The target was a DUF4926 domain-containing protein from Pseudomonas japonica: MFKEYDVVVAVNSLSDQVFPGCTGVVLLCLDSDHYEVEFVDGDGESLEVLTVSEAALELKEDSGQS

The starting antibody Fv had these heavy and light variable domains: VH: EVQLVESGGGLVQPGGSLRLSCAASGFSISKYAIHWVRQAPGKGLEWVAYIDLFIDSASYADSVKGRFTISADTSKNTAYLQMNSLRAEDTAVYYCARVGKGKGFAYDYWGQGTLVTVSS VL: DIQMTQSPSSLSASVGDRVTITCRASQSIESWLAWYQQKPGKAPKLLIYSATTLQSGVPSRFSGSRSGTDFTLTISSLQPEDFATYYCQQSWQLPFTFGQGTKVEIK

The site centred on a target loop running from Val11 to Pro20, together with strand residues Gly21, Cys22 and Leu47 and a second loop carrying Asp41 and Gly42. Residues are numbered sequentially along each chain, not by an antibody scheme. All structures and changes in binding were computed, not measured.

The first mutant combined heavy tyrosine 50 to lysine with light serine 91 to asparagine. Tyr50 had grazed target Pro20 and Gly21, while the backbone of Ser91 hydrogen-bonded to target Ser13. Predicted binding was weaker, and no reliable pose emerged. A charge beside proline or a larger residue at light 91 might have been responsible. The starting design remained the running best.

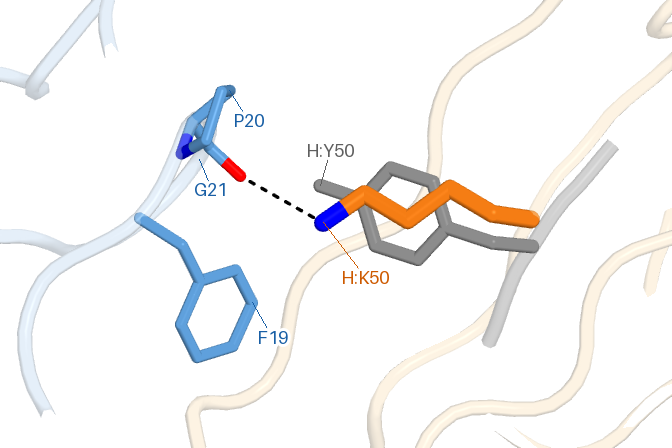
Heavy tyrosine 50 to lysine near target Phe19, Pro20 and Gly21, with the old side chain gray, the new one orange and target residues blue. Throughout, dashed lines are the polar contacts of just the one model drawn; the description keeps to bonds found in a majority of the models.

Next came light tryptophan 92 to tyrosine. The tryptophan packed against target Asn12 and Ser13 and shared a backbone hydrogen bond with Ser13. The predicted effect was neutral, and the mutation was not kept. Tyrosine preserved the backbone bond and traded packing on Ser13 for a hydrogen bond to Asn12, apparently an even exchange.

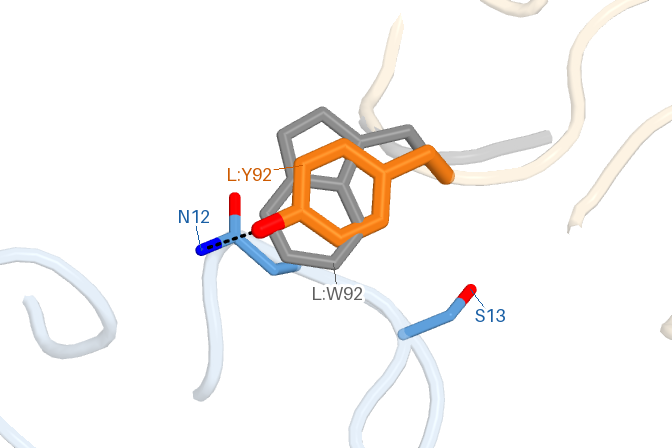
Light tryptophan 92 to tyrosine beside target Asn12 and Ser13.

Heavy alanine 58 to isoleucine was paired with heavy phenylalanine 105 to aspartate. Ala58 had no consistent target contact, whereas Phe105, in CDR-H3, lay against target Ser13, Ser15, Asp16, Val18 and Phe19. This mutant was predicted to bind far worse and could not be placed with confidence. Repulsion between the new aspartate and target Asp16 is plausible, although the isoleucine may also have contributed.

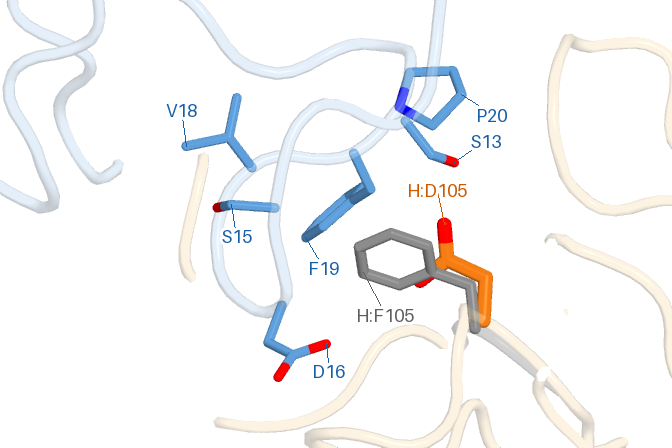
Heavy phenylalanine 105 to aspartate, laid onto the earlier design's pose, with target Ser13, Ser15, Asp16 and Phe19.

Heavy phenylalanine 105 to glycine removed that same ring from the target loop without adding a charge. The modelled interaction got stronger, making this the running best. Glycine only brushed target Phe19, but light Trp32 now packed against it. The bulky, nonpolar ring had perhaps been a poor match for the loop's polar groups, despite touching so much of it.

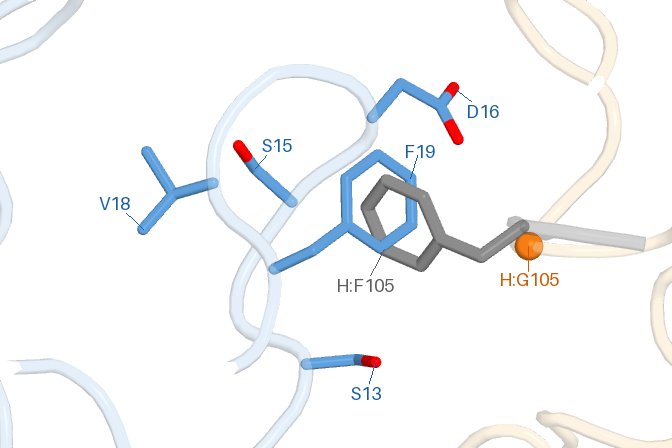
Heavy phenylalanine 105 to glycine among target Ser13, Ser15, Asp16, Val18 and Phe19.

On that background, light leucine 94 to tyrosine changed a side chain resting on target Pro20. The predicted effect was positive, and the tyrosine was carried forward. It too packed on Pro20, while heavy Tyr50 lost a hydrogen bond to that proline's backbone. Aromatic rings often stack well against proline, which may account for the gain.

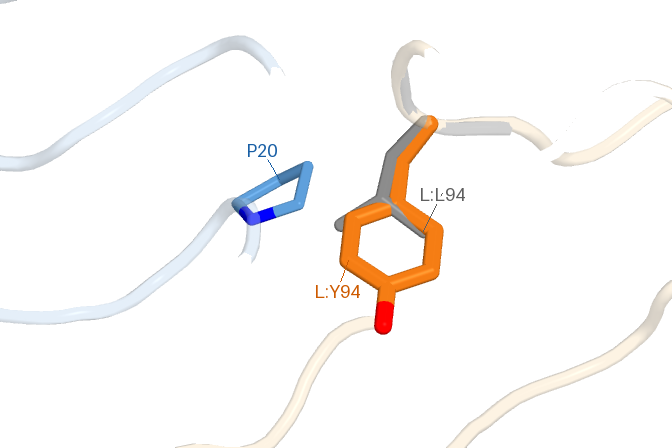
Light leucine 94 to tyrosine beside target Pro20.

Light tryptophan 92 to glutamine put a flexible polar chain in place of the ring on target Asn12 and Ser13. It was predicted to weaken binding and was dropped. Glutamine retained the backbone bond and the Asn12 packing but no longer packed on Ser13. Tyrosine had given up that packing too but added a hydrogen bond, so glutamine probably offered too little in return.

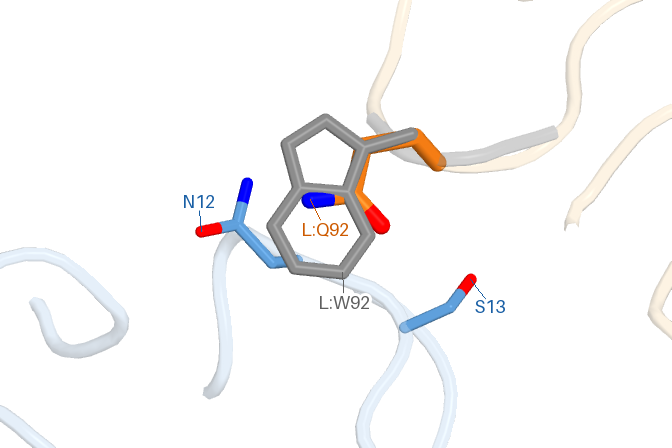
Light tryptophan 92 to glutamine beside target Asn12 and Ser13.

Heavy glycine 105 to histidine restored a side chain where there had been only a faint contact with target Phe19. Predicted binding was stronger, and this became the running best. Histidine packed on target Ser13 and Phe19 and hydrogen-bonded to Ser13 and the backbone of Ser15 and Asp16. Heavy Val99 gained packing on Phe19, while light Trp32 lost it and light Trp92 stopped packing on Ser13. The likely lesson is that this space suits a ring able to satisfy the loop's polar groups, which phenylalanine could not do.

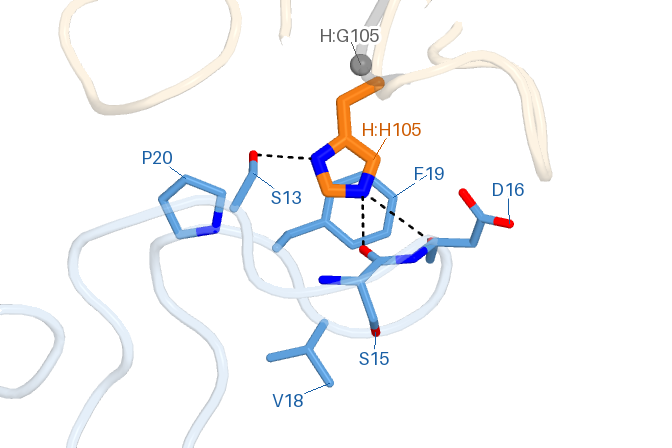
Heavy glycine 105 to histidine with target Ser13, Ser15, Asp16 and Phe19.

Light tryptophan 32 to tyrosine shrank the CDR-L1 ring that covered target Ser13 and Ser15. The modelled interaction got weaker, so tryptophan stayed. Tyrosine packed only on Ser13, and light Trp92 regained its own packing there. The broader indole seems to have been needed to span both serines.

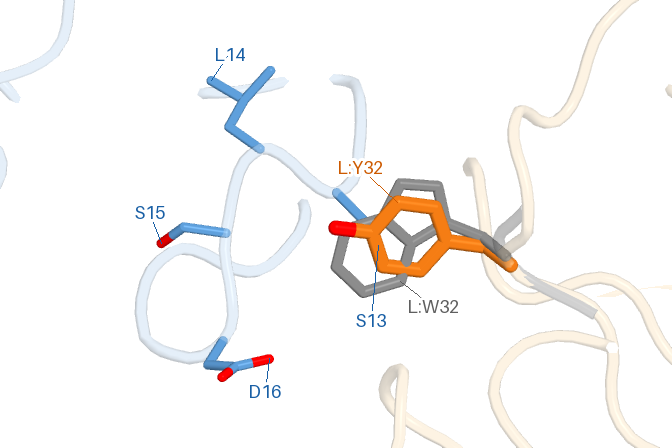
Light tryptophan 32 to tyrosine along target Ser13 to Asp16.

Heavy histidine 105 to methionine replaced the residue bonded to target Ser13, Ser15 and Asp16. The predicted effect was negative, and histidine was retained. Methionine packed only on target Phe19. Heavy Ile55 and light Trp92 gained packing, but heavy Val99 left Phe19 and heavy Ser57 lost its hydrogen bond to the backbone of target Gly21. The result supports the inference that histidine's value lay in its hydrogen bonds more than its bulk.

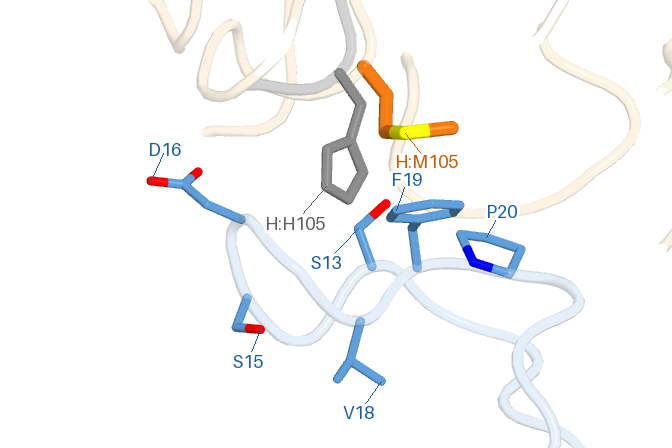
Heavy histidine 105 to methionine with target Ser13, Ser15, Asp16 and Phe19.

Another mutant joined light tryptophan 32 to leucine with light tryptophan 92 to serine. The first ring lay on target Ser13 and Ser15, the second on target Asn12. Predicted binding was much weaker, with no dependable pose. Losing both rings probably stripped away much of the light chain's binding surface, though their shares cannot be separated.

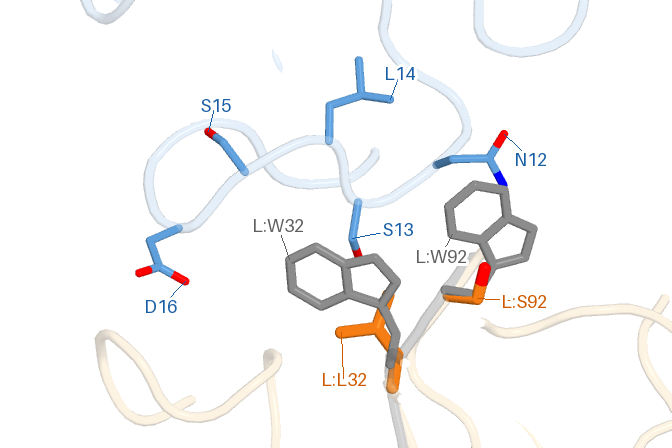
Light tryptophan 32 to leucine and tryptophan 92 to serine along target Asn12 to Asp16.

Light glutamine 93 to tyrosine altered a residue hydrogen-bonded to target Asn12. It was predicted to weaken binding greatly and was discarded. Tyrosine packed on Asn12 without the bond, light Phe96 reached target Pro20, and heavy Ser57 lost its bond to target Gly21. Changes that far apart suggest the large ring may have nudged the whole antibody out of position.

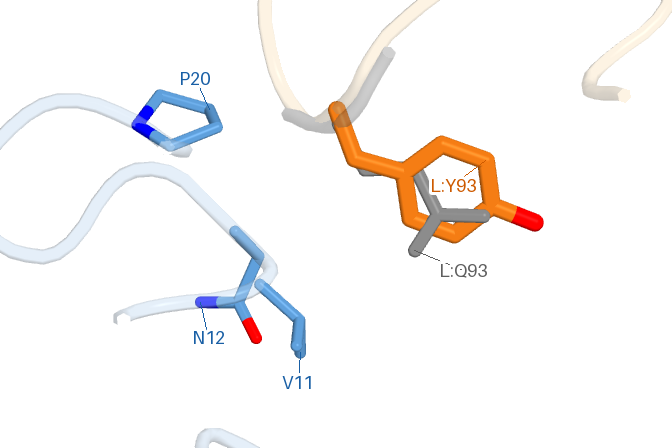
Light glutamine 93 to tyrosine near target Val11, Asn12 and Pro20.

Light tyrosine 94 to asparagine took away the ring packed on target Pro20. Predicted binding was essentially unchanged, and tyrosine stayed. Asparagine scarcely reached the proline, but light Phe96 packed on it and heavy Tyr50 recovered its bond to the proline's backbone. Heavy Ser57, Val99 and His105 lost contacts with target Gly21, Phe19 and Asp16, respectively. Neighbours apparently compensated around Pro20, so a ring at light 94 was not essential.

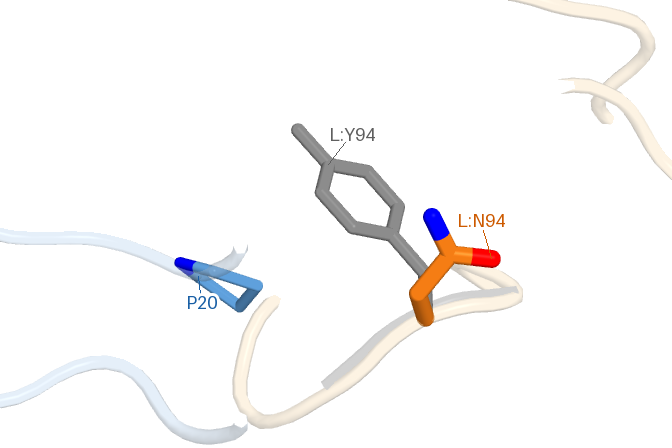
Light tyrosine 94 to asparagine beside target Pro20.

Heavy aspartate 56 to leucine was tested together with heavy valine 99 to isoleucine. Asp56 had just skimmed target Gly42, and Val99 packed on target Phe19. The pair was predicted to strengthen binding, and both entered the running best. Leucine packed on Gly42, while isoleucine maintained the Phe19 contact. Removing a negative charge near target Asp41 could have helped, as could a snugger fit against Phe19, but neither mutation was tested alone.

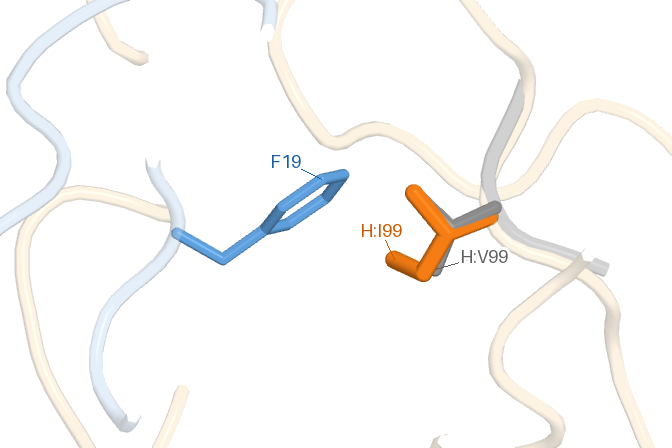
Heavy valine 99 to isoleucine beside target Phe19.

Light serine 91 to alanine removed the hydroxyl from a residue whose backbone bonded to target Ser13. The modelled interaction hardly changed, and serine was kept. Alanine made the same bond, as expected for a contact that does not use the side chain.

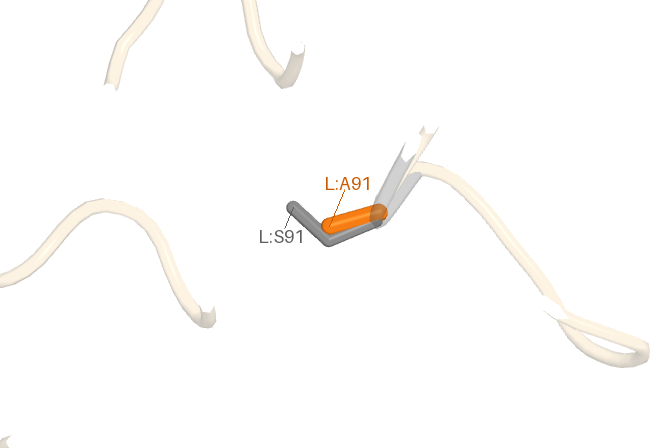
Close-up of light serine 91 to alanine.

Light glutamine 93 to serine shortened the side chain bonded to target Asn12. This mutant was predicted to bind about as well as the running best and did not replace it. Serine packed on Asn12 without the hydrogen bond. That bond therefore looks dispensable, and tyrosine's penalty here more likely came from its bulk.

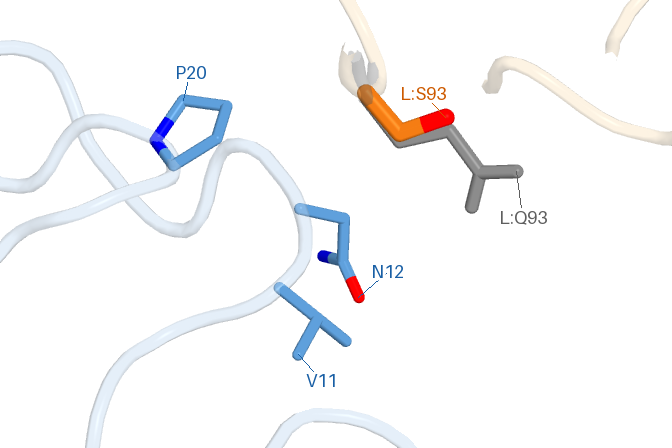
Light glutamine 93 to serine near target Val11, Asn12 and Pro20.

Heavy glycine 102 to lysine added a positive charge where glycine had only just reached target Asp16. The predicted effect was negligible, so glycine remained. Lysine packed on Asp16, but no salt bridge appeared. Nearby opposite charges may gain little when water competes for them.

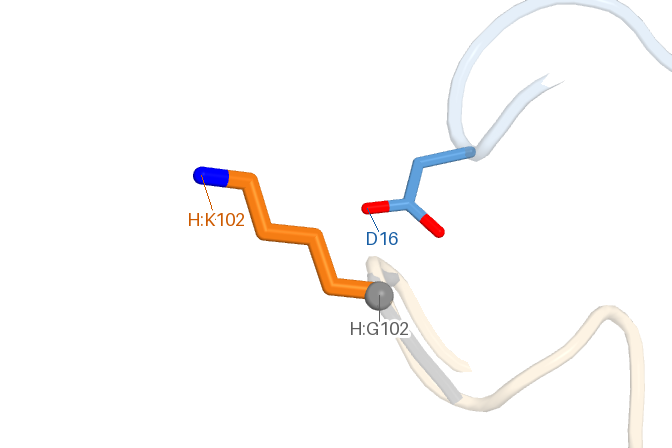
Heavy glycine 102 to lysine beside target Asp16.

The overall best design carried heavy Leu56, Ile99 and His105 and light Tyr94. It was predicted to bind far better than the start, with a confidently modelled interface.

Its sequences were: VH: EVQLVESGGGLVQPGGSLRLSCAASGFSISKYAIHWVRQAPGKGLEWVAYIDLFILSASYADSVKGRFTISADTSKNTAYLQMNSLRAEDTAVYYCARIGKGKGHAYDYWGQGTLVTVSS VL: DIQMTQSPSSLSASVGDRVTITCRASQSIESWLAWYQQKPGKAPKLLIYSATTLQSGVPSRFSGSRSGTDFTLTISSLQPEDFATYYCQQSWQYPFTFGQGTKVEIK

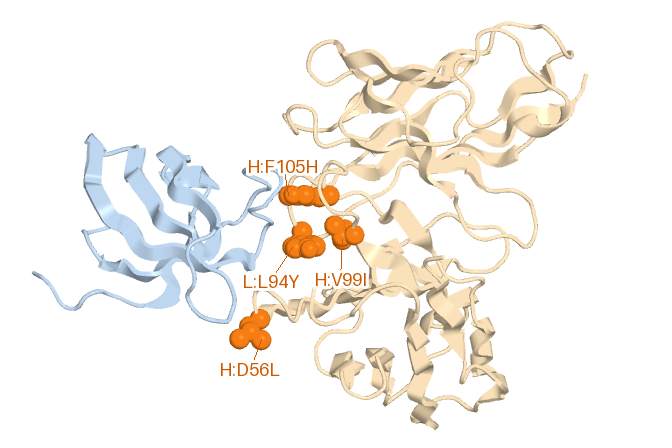
The final complex, with the target pale blue, the antibody pale orange and side chains that differ from the start as orange spheres.

The predictions favor an antibody that meets the target's Asn12 to Pro20 loop with both packing and hydrogen bonds. At heavy 105 they favor histidine, which engages Ser13, the loop backbone and Phe19, over phenylalanine, methionine or glycine. The light chain does best with tryptophan at 32 across the two target serines, an aromatic at 92 beside Asn12, and backbone bonds from 91 and 92 to Ser13. Light 91 accepts serine or alanine, 93 glutamine or serine, and 94 prefers tyrosine to leucine, with asparagine comparable to tyrosine.

Nonpolar heavy-chain residues complete the modelled interface. Phe54 lies on target Asp41 and Leu47 and Ile55 on Cys22, though neither was varied, while Leu56 on Gly42 and Ile99 on Phe19 are favored as a pair. The predictions argue against shrinking light Trp32, losing the ring at light 92 or placing a bulky ring at light 93. They also caution, on the weaker evidence of double mutants, against aspartate at heavy 105 and lysine at heavy 50.